The target is the addiction module antitoxin from the Microgenomates group.

Target sequence: MKLNISRSAQKDLDRIENEVVLRISTKIYQLPQNPYPAGSQKLGGNKGYRIRISKYRVIYTIDKAGKLITITKVGHRKEVYR

Starting antibody Fv, numbered sequentially along each chain: VH: QVQLQQPGADLVRPGVSVKLSCKASGYTFTSSSINWVKQRPGQGLEWIGMIDTGEGETRLSQKFKDKATLTVDKSSSTAYMQLSSPTSEDSAVYYCARRLFGDPEFEYWGQGTLVTVSA VL: DIVLTQSPASLTVSLGQRATISCRASKSLWIFFFYFLEWYQQKPGQPPKLLIYRLSKLASGIPARFSGSGSRTDFTLTINPVEADDVATYYCQQNLILPYTFGGGTKLEIK

Co-folded model of the target and the binder:
């Protein structure tokens, strides 16, 4: 599967400390080979999937027809998710 | 308003361990790592190590493995670095530094402590 | 350990001109879509001040006359135009692999 990082998620990643962003990016780059890793959760309402890395959450969508994973948001768990 | 407060100087006798302090304020102390950096007079910067202030996990440069010990006191929001068995090679300015969580554009440094190891 | 080699060791320029400072890494600093290279300015008696992170992103409050560029192992800090306030020593730093390491520094002077 192909991987796309949305502009919003890119801005989120730009705000994250280097040590943490490296760990997050490692998990993101594993998603094409394993779209449903252990600890992933499907979000209701067709809002995609969530994984947790440390104090952060990564939100992504899967387009099975186009074989595309899109990272839509990366946020600290204390932030409000909408 | 993030501050890392360090004593300006410390005069140390050879072989007598010294504990340098770095008092943090203006942010949640347990939310980031504190890094320690050495700078000898007229010379460049050298990374010593870092400590995760929430979990207490430390990472040290191999060069400093037997020289430096990093600790924290969460109740006082203070990070410490102990230099064991100081020699003249340890005479330097020692900085503590951290990057503010949620704002990668900011890295905050203490003013540094000048350690002088007298003969 | 990743060695960072800066050149030149010192640099003298006139006000209003361009200063170019080089940093070469012993290993690629690119992983995924990030470069883990930063630039610091240090004035005498002061701690280092972050200028640029992630290769080319300006730190908060840093003027646009500072810019960073490069690829894989070869990196450049550009100051254009140079102003009097820029008299300082400049360091590159990698924070990809522990131990984090700094370049040897480049002292900028104005004639």
């Amino acid at each position: 599967m192909k991987l796309n990082i949305s502009r919003s998620a890119q801005k989120d990643l730009d705000r994250i400390e280097n040590e943490v962003v490296l760990r997050i990016s490692t998990k993101i780059y594993q998603l094409p080979q394993n779209p449903y890793p252990a600890g992933s959760q499907k979000l209701g309402g067709n809002k995609g999937y969530r994984i947790r890395i440390s104090k952060y959450r990564v939100i992504y969508t899967i387009d099975k027809a186009g074989k595309l994973i899109t990272i839509t948001k990366v946020g600290h768990r204390k932030e409000v998710y909408r | 308003q993030v501050q890392l407060q360090q004593p300006g100087a410390d005069l140390v006798r050879p072989g007598v361990s010294v504990k340098l302090s770095c008092k943090a304020s203006g942010y949640t102390f347990t939310s980031s790592s504190i890094n320690w950096v050495k700078q000898r007079p007229g010379q460049g910067l050298e990374w010593i190590g870092m400590i995760d202030t929430g979990e207490g996990e430390t990472r040290l440069s191999q060069k400093f493995k037997d020289k430096a010990t990093l600790t924290v006191d969460k109740s006082s929001s203070t990070a410490y670095m102990q230099l064991s068995s100081p020699t003249s090679e340890d005479s330097a300015v020692y900085y503590c530094a951290r990057r503010l969580f949620g704002d990668p554009e900011f890295e905050y440094w203490g003013q540094g402590t000048l350690v002088t190891v007298s003969a | 350990d990743i060695v960072l080699t800066q050149s030149p060791a010192s640099l003298t320029v006139s006000l209003g001109q361009r200063a170019t400072i080089s940093c070469r890494a012993s290993k690629s600093l690119w992983i995924f879509f990030f470069y883990f290279l930063e630039w610091y300015q240090q004035k005498p008696g002061q701690p280092p001040k972050l200028l640029i992170y992630r290769l080319s992103k300006l730190a908060s409050g840093i003027p646009a006359r500072f810019s960073g560029s490069g690829s894989r192992t070869d990196f450049t800090l550009t100051i254009n135009p140079v102003e009097a306030d820029d008299v300082a020593t400049y360091y590159c730093q990698q924070n990809l692999i522990l131990p984090y390491t700094f370049g040897g520094g480049t002292k900028l002077e104005i004639k």

Every structure and binding effect described here comes from computation rather than experiment.

## Candidate 1

Q: Could you check whether heavy p.Phe101Glu/p.Gly102Asn/p.Asp103Ile/p.Pro104Val gives the target a stronger predicted partner than the starting design?

A: Yes, a stronger one is predicted, and it becomes the incumbent, the design to beat. The starting antibody cannot be placed reliably. Now heavy Ile103 and Val104 form backbone hydrogen bonds with target Arg15. Heavy Glu101 does likewise with target Glu17, salt-bridges target Lys55 and rests against target Tyr56. Proline lacks a backbone NH, so replacing it may help CDR-H3 pair with the target, though no mutation is tested alone.

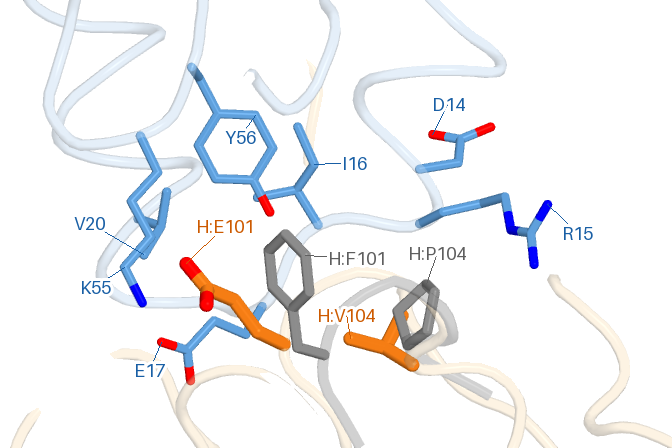
Heavy p.Phe101Glu/p.Pro104Val, with old side chains gray and new ones orange, beside target Arg15, Glu17, Lys55 and Tyr56 in blue. The close-ups each come from a single predicted structure, whose polar contacts are dashed; only those that persist from model to model count as bonds in the text.

## Candidate 2

Q: Is heavy p.Arg59Lys/p.Asn102Trp/p.Glu105Ala with light p.Phe32Thr predicted to bind worse than the incumbent?

A: Yes, far worse, with no reliable placement. In the incumbent, heavy Arg59 and Glu105 salt-bridge target Glu19 and Arg15 respectively, heavy Asn102 touches target His76, and light Phe32 covers target Leu22, Ser25, Thr26 and Tyr29. Disturbing any of these could be responsible.

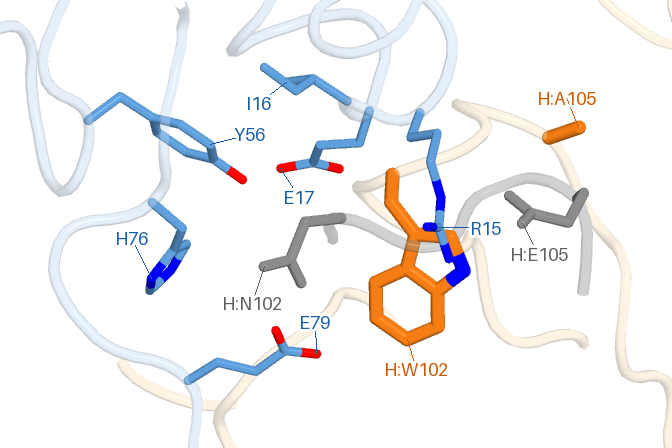
Heavy p.Asn102Trp/p.Glu105Ala, overlaid on the incumbent's pose near target Arg15, Tyr56 and His76.

## Candidate 3

Q: How is predicted binding affected by heavy p.Glu105Val with light p.Phe36Met?

A: Very negatively, and the complex becomes uncertain. Valine cannot keep the salt bridge to target Arg15, while flexible methionine replaces a ring lying against target Asn18, Val21 and Leu22. Either loss may matter.

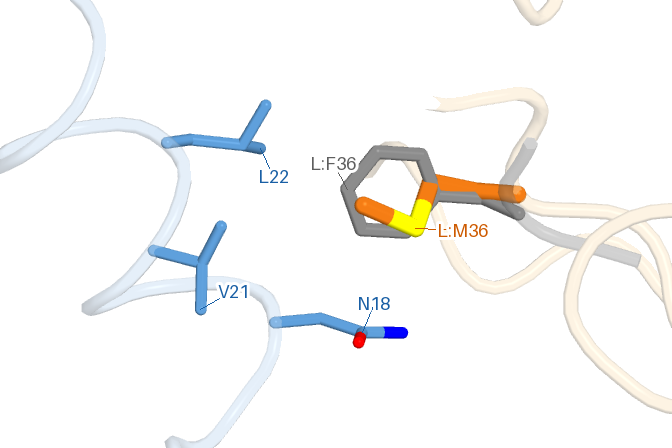
Light p.Phe36Met beside target Asn18, Val21 and Leu22.

## Candidate 4

Q: Is modelled binding worse or better with heavy p.Phe29Glu and light p.Phe32Val?

A: Worse, without a dependable structure. Valine probably covers less of the target helix from Leu22 to Tyr29 than light Phe32 does. Heavy Phe29 has no lasting target contact, but a charge there might unsettle its loop.

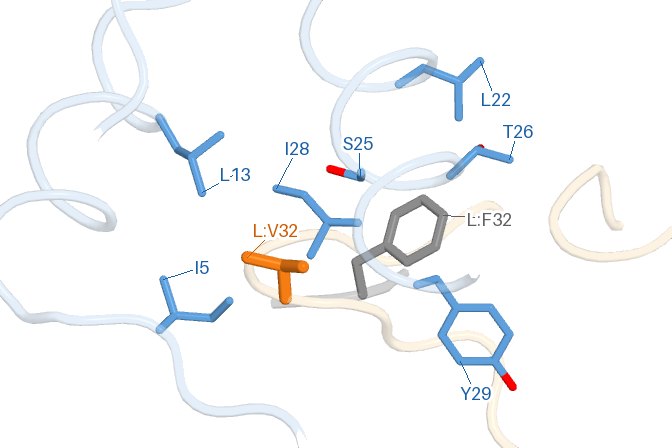
Light p.Phe32Val beside target Leu22, Ser25, Thr26 and Tyr29.

## Candidate 5

Q: Should I prioritize heavy p.Thr30Ile with light p.Asn95Trp when choosing binders to make?

A: No, deprioritize it; predicted binding falls and the docking is unclear. Heavy Thr30 only grazes target Lys55, whereas light Asn95 hydrogen-bonds to target Asn18. Tryptophan may be too bulky for that spot.

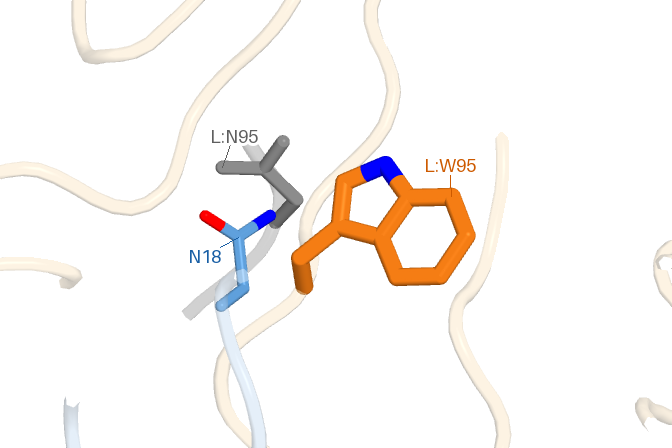
Light p.Asn95Trp beside target Asn18.

## Candidate 6

Q: Does heavy p.Thr28Asp/p.Arg59Tyr with light p.Phe32Asp cost us any predicted binding?

A: Yes, a great deal, and no convincing complex emerges. Heavy Thr28 merely brushes target Arg82, so the likelier causes are losing heavy Arg59's salt bridge to target Glu19 and replacing the light-chain ring with a charge beside hydrophobic target Leu22.

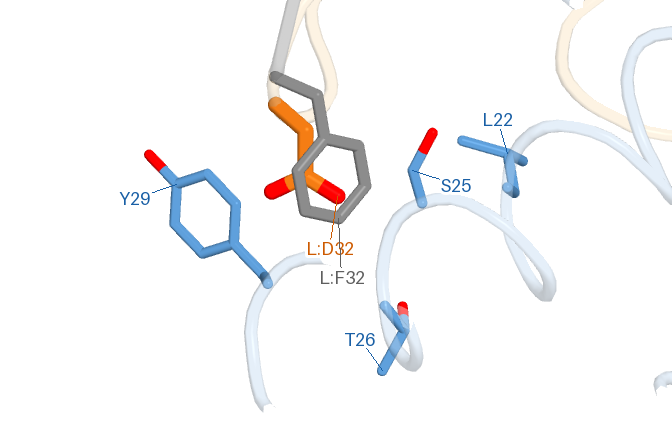
Light p.Phe32Asp beside target Leu22, Ser25, Thr26 and Tyr29.

## Candidate 7

Q: Could you check whether heavy p.Tyr27Ser/p.Asn102Glu/p.Ile103Glu makes a stronger partner than the incumbent?

A: No, it is predicted to be much weaker, with no trustworthy placement. Heavy Tyr27 makes no persistent target contact. The adjacent new glutamates may disrupt the loop that holds heavy Asn102 against target His76 and heavy Ile103 against the backbone of target Arg15.

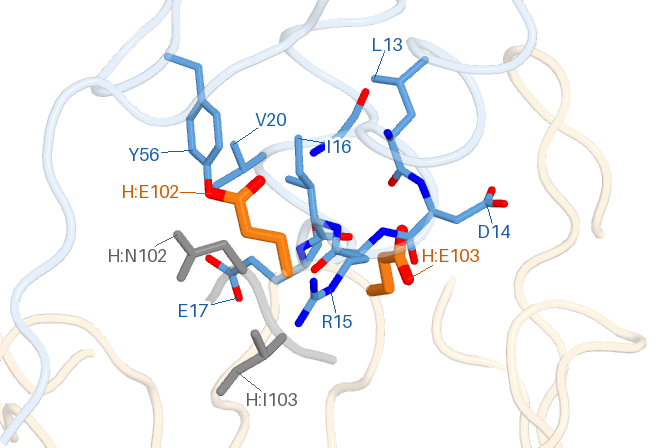
Heavy p.Asn102Glu/p.Ile103Glu, overlaid on the incumbent's pose near target Arg15, Glu17 and Tyr56.

## Candidate 8

Q: Is heavy p.Glu101Arg with light p.Asn95Val expected to bind worse than the incumbent?

A: No, better, and both mutations carry forward. Heavy Arg101 gives up target Lys55 and Tyr56 but keeps the backbone bond to target Glu17 and now lies against that acidic residue, which may suit its positive charge. Light Val95 trades hydrogen bonding for packing against target Asn18, suggesting that a compact side chain fits where tryptophan does not.

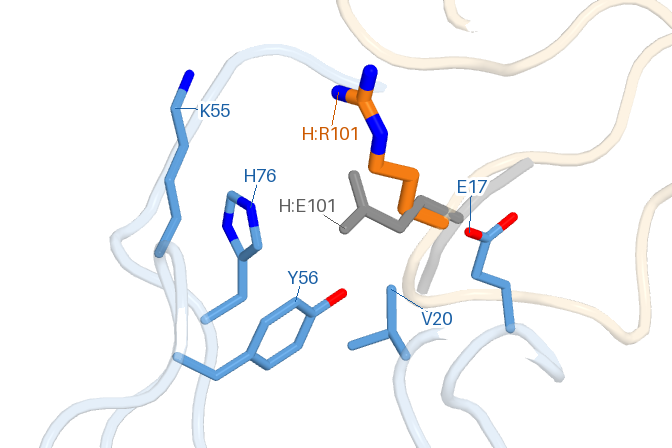
Heavy p.Glu101Arg beside target Glu17, Lys55 and Tyr56.

## Candidate 9

Q: How is computed binding affected by heavy p.Asn102His with light p.Phe32Tyr/p.Phe34Arg/p.Leu98Pro?

A: Negatively, despite new hydrogen bonds. Heavy His102 bonds to target Tyr56, light Tyr32 to target Thr26, and light Arg34 to target Asn18 and the backbone of target Leu13 and Ile16. However, light Phe34's packing against target Leu13 disappears, as does light Leu98's faint touch on target Glu19. Heavy Ile103 and Glu105 also lose their bonds to target Arg15. These losses may outweigh the gains.

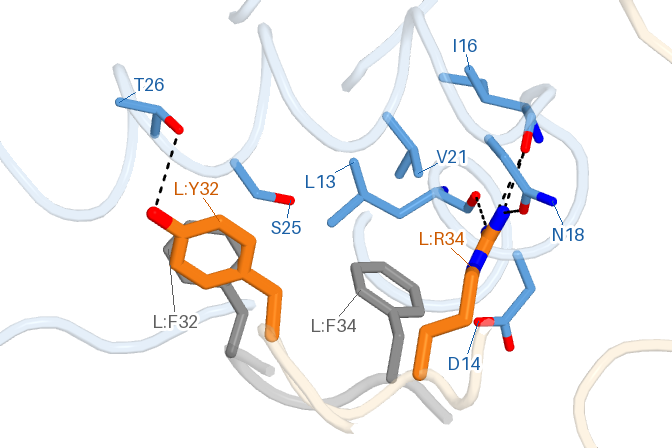
Light p.Phe32Tyr/p.Phe34Arg beside target Leu13, Asn18, Val21 and Thr26.

## Candidate 10

Q: Is predicted binding worse or better with heavy p.Ser31Asp/p.Ser33Leu and light p.Phe32Tyr?

A: Better, making this the incumbent. Light Tyr32 preserves the ring's packing and adds a hydrogen bond to target Thr26. Heavy Leu33 rests against target Glu17, which serine scarcely reaches, while heavy position 31 has no stable contact before or after. The tyrosine and leucine both plausibly help, but their effects cannot be separated.

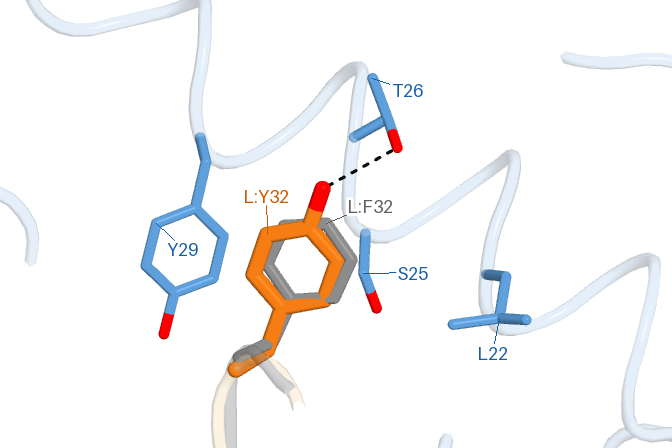
Light p.Phe32Tyr beside target Leu22, Ser25, Thr26 and Tyr29.

## Candidate 11

Q: Should I prioritize light p.Phe34Arg/p.Tyr35Glu?

A: No; expected binding falls sharply and the placement becomes unreliable. Light Phe34 sits against target Leu13 and Val21, a hydrophobic patch that probably prefers a ring to a charge. Light Tyr35 has no steady contact, so its replacement may act indirectly.

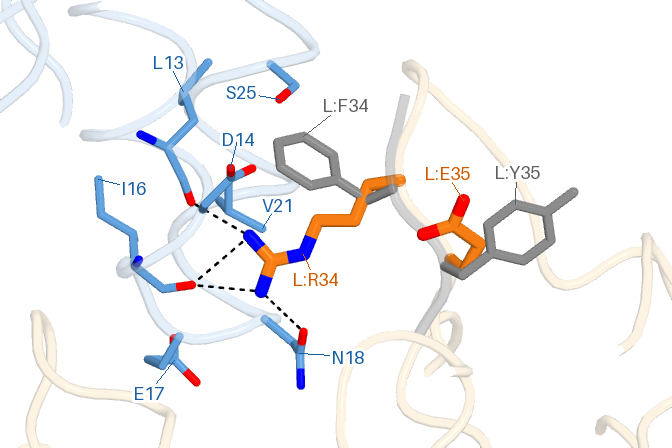
Light p.Phe34Arg/p.Tyr35Glu beside target Leu13, Asn18 and Val21.

## Candidate 12

Q: Does heavy p.Asn102Trp/p.Glu105Gln with light p.Tyr32Thr/p.Leu96Ile cost us anything in modelled binding?

A: Yes, much is lost, along with any clear docking. Tryptophan may crowd heavy Asn102's site by target Tyr56 and His76, and neutral glutamine cannot salt-bridge target Arg15. The light mutations remove a ring and reshape a leucine, both of which touch target Leu22 in the incumbent.

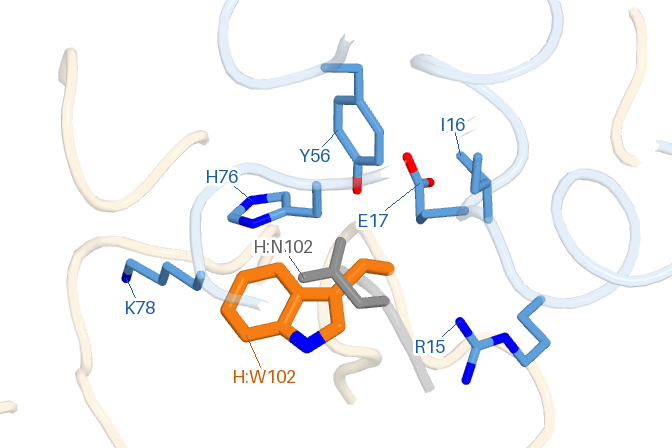
Heavy p.Asn102Trp beside target Arg15, Tyr56 and His76.

## Candidate 13

Q: Could you check whether heavy p.Leu33Phe/p.Asn102Gln/p.Phe106Lys with light p.Phe34Arg gives the target a stronger partner?

A: No, a weaker one is predicted. Heavy Phe33 adds contact with target Val20, but heavy Gln102 loses target Tyr56 and His76. Light Arg34 again exchanges packing against target Leu13 for hydrogen bonds, and heavy Arg101 and Val104 stop packing against target Glu17. Heavy position 106 makes no lasting contact either way. Lost packing is a plausible cause.

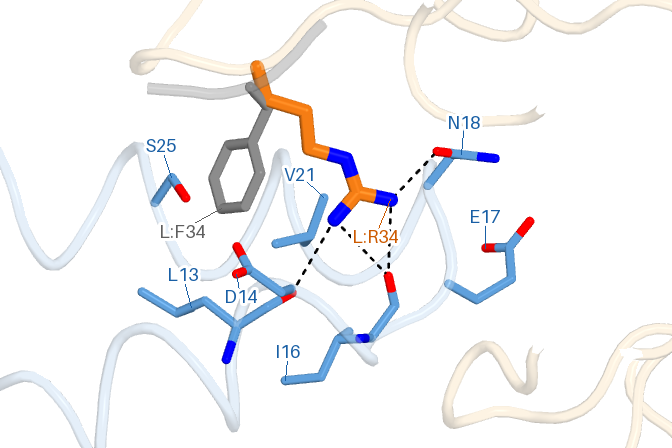
Light p.Phe34Arg beside target Leu13, Ile16, Asn18 and Val21.

## Candidate 14

Q: Is heavy p.Asp52Glu/p.Asn102Asp predicted to bind worse than the incumbent?

A: No, better, and it takes over. The contacts do not explain why. Heavy position 52 has no steady contact, heavy Asp102 keeps only its packing against target Tyr56, and heavy Glu55 loses a salt bridge to target Lys55. Added negative charge might suit this basic target.

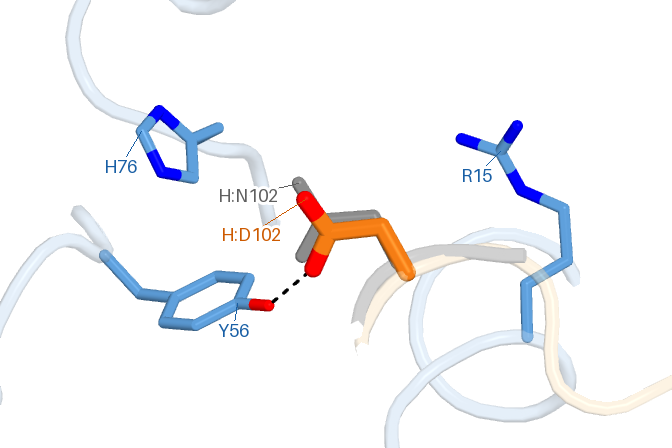
Heavy p.Asn102Asp beside target Arg15, Tyr56 and His76.

## Candidate 15

Q: How is predicted binding affected by heavy p.Leu33Ser/p.Asp102Ser with light p.Lys57Tyr/p.Leu98Ser?

A: Very negatively. Heavy Ser33 loses target Glu17, heavy Ser102 only skims target Tyr56, and light Ser98 drops a marginal contact with target Glu19. Light Tyr57 replaces a salt bridge to target Asp14 with a hydrogen bond. Reduced packing and lost charge pairing may both contribute.

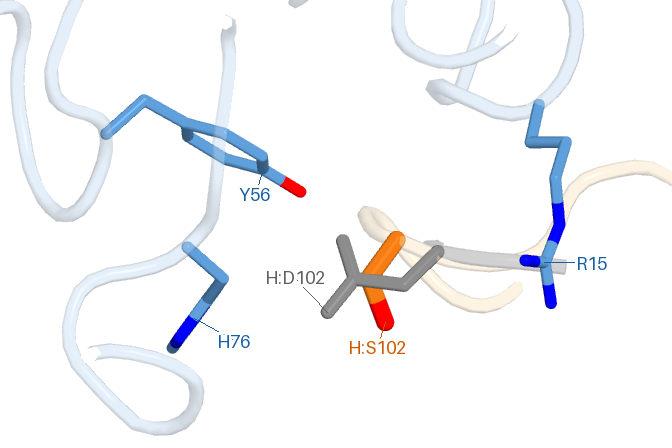
Heavy p.Asp102Ser beside target Arg15, Tyr56 and His76.

## What the target wants

Candidate 14 is the best overall, carrying mutations accumulated through candidates 1, 8, 10 and 14. It is predicted to bind far better than the start, with moderate confidence in its interface.

Final design: VH: QVQLQQPGADLVRPGVSVKLSCKASGYTFTDSLINWVKQRPGQGLEWIGMIETGEGETRLSQKFKDKATLTVDKSSSTAYMQLSSPTSEDSAVYYCARRLRDIVEFEYWGQGTLVTVSA VL: DIVLTQSPASLTVSLGQRATISCRASKSLWIYFFYFLEWYQQKPGQPPKLLIYRLSKLASGIPARFSGSGSRTDFTLTINPVEADDVATYYCQQVLILPYTFGGGTKLEIK

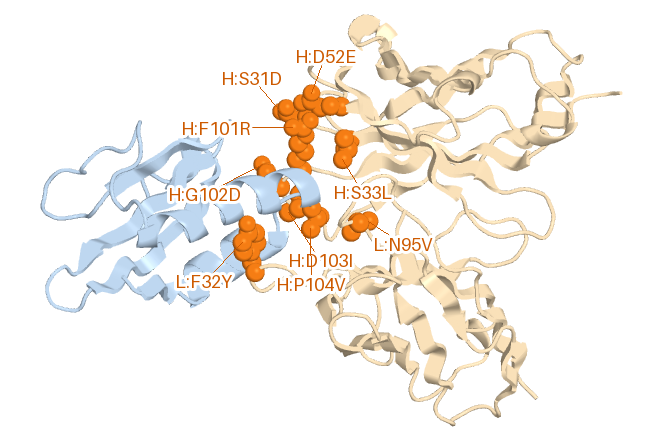
The final complex, with the target pale blue, the binder pale orange and side chains that differ from the start as orange spheres.

The predictions favor a CDR-H3 whose backbone pairs with target Arg15 and Glu17 through heavy Arg101, Ile103 and Val104, with compact heavy Asp102 against target Tyr56. Heavy Leu33 adds packing against target Glu17.

They also favor an aromatic CDR-L1. Light Tyr32 covers target Leu22 and Tyr29 and bonds to target Thr26, while light Phe33, Phe34 and Phe36 span target Ile5, Leu13, Val21 and Leu22. Aliphatic light Val95 and Leu96 meet target Asn18 and Leu22. Complementary charges complete the final model: heavy Arg59 with target Glu19, light Lys57 with target Asp14, and heavy Asp31, which makes no steady contact when introduced, with target Lys55.

The predictions disfavor designs that remove the ring at light 32, put arginine at light 34 or tryptophan at light 95, or enlarge heavy 102. Designs that neutralize heavy Glu105 also fare badly, although its salt bridge is absent from the final model. Because every candidate combines mutations, each of these preferences remains an inference.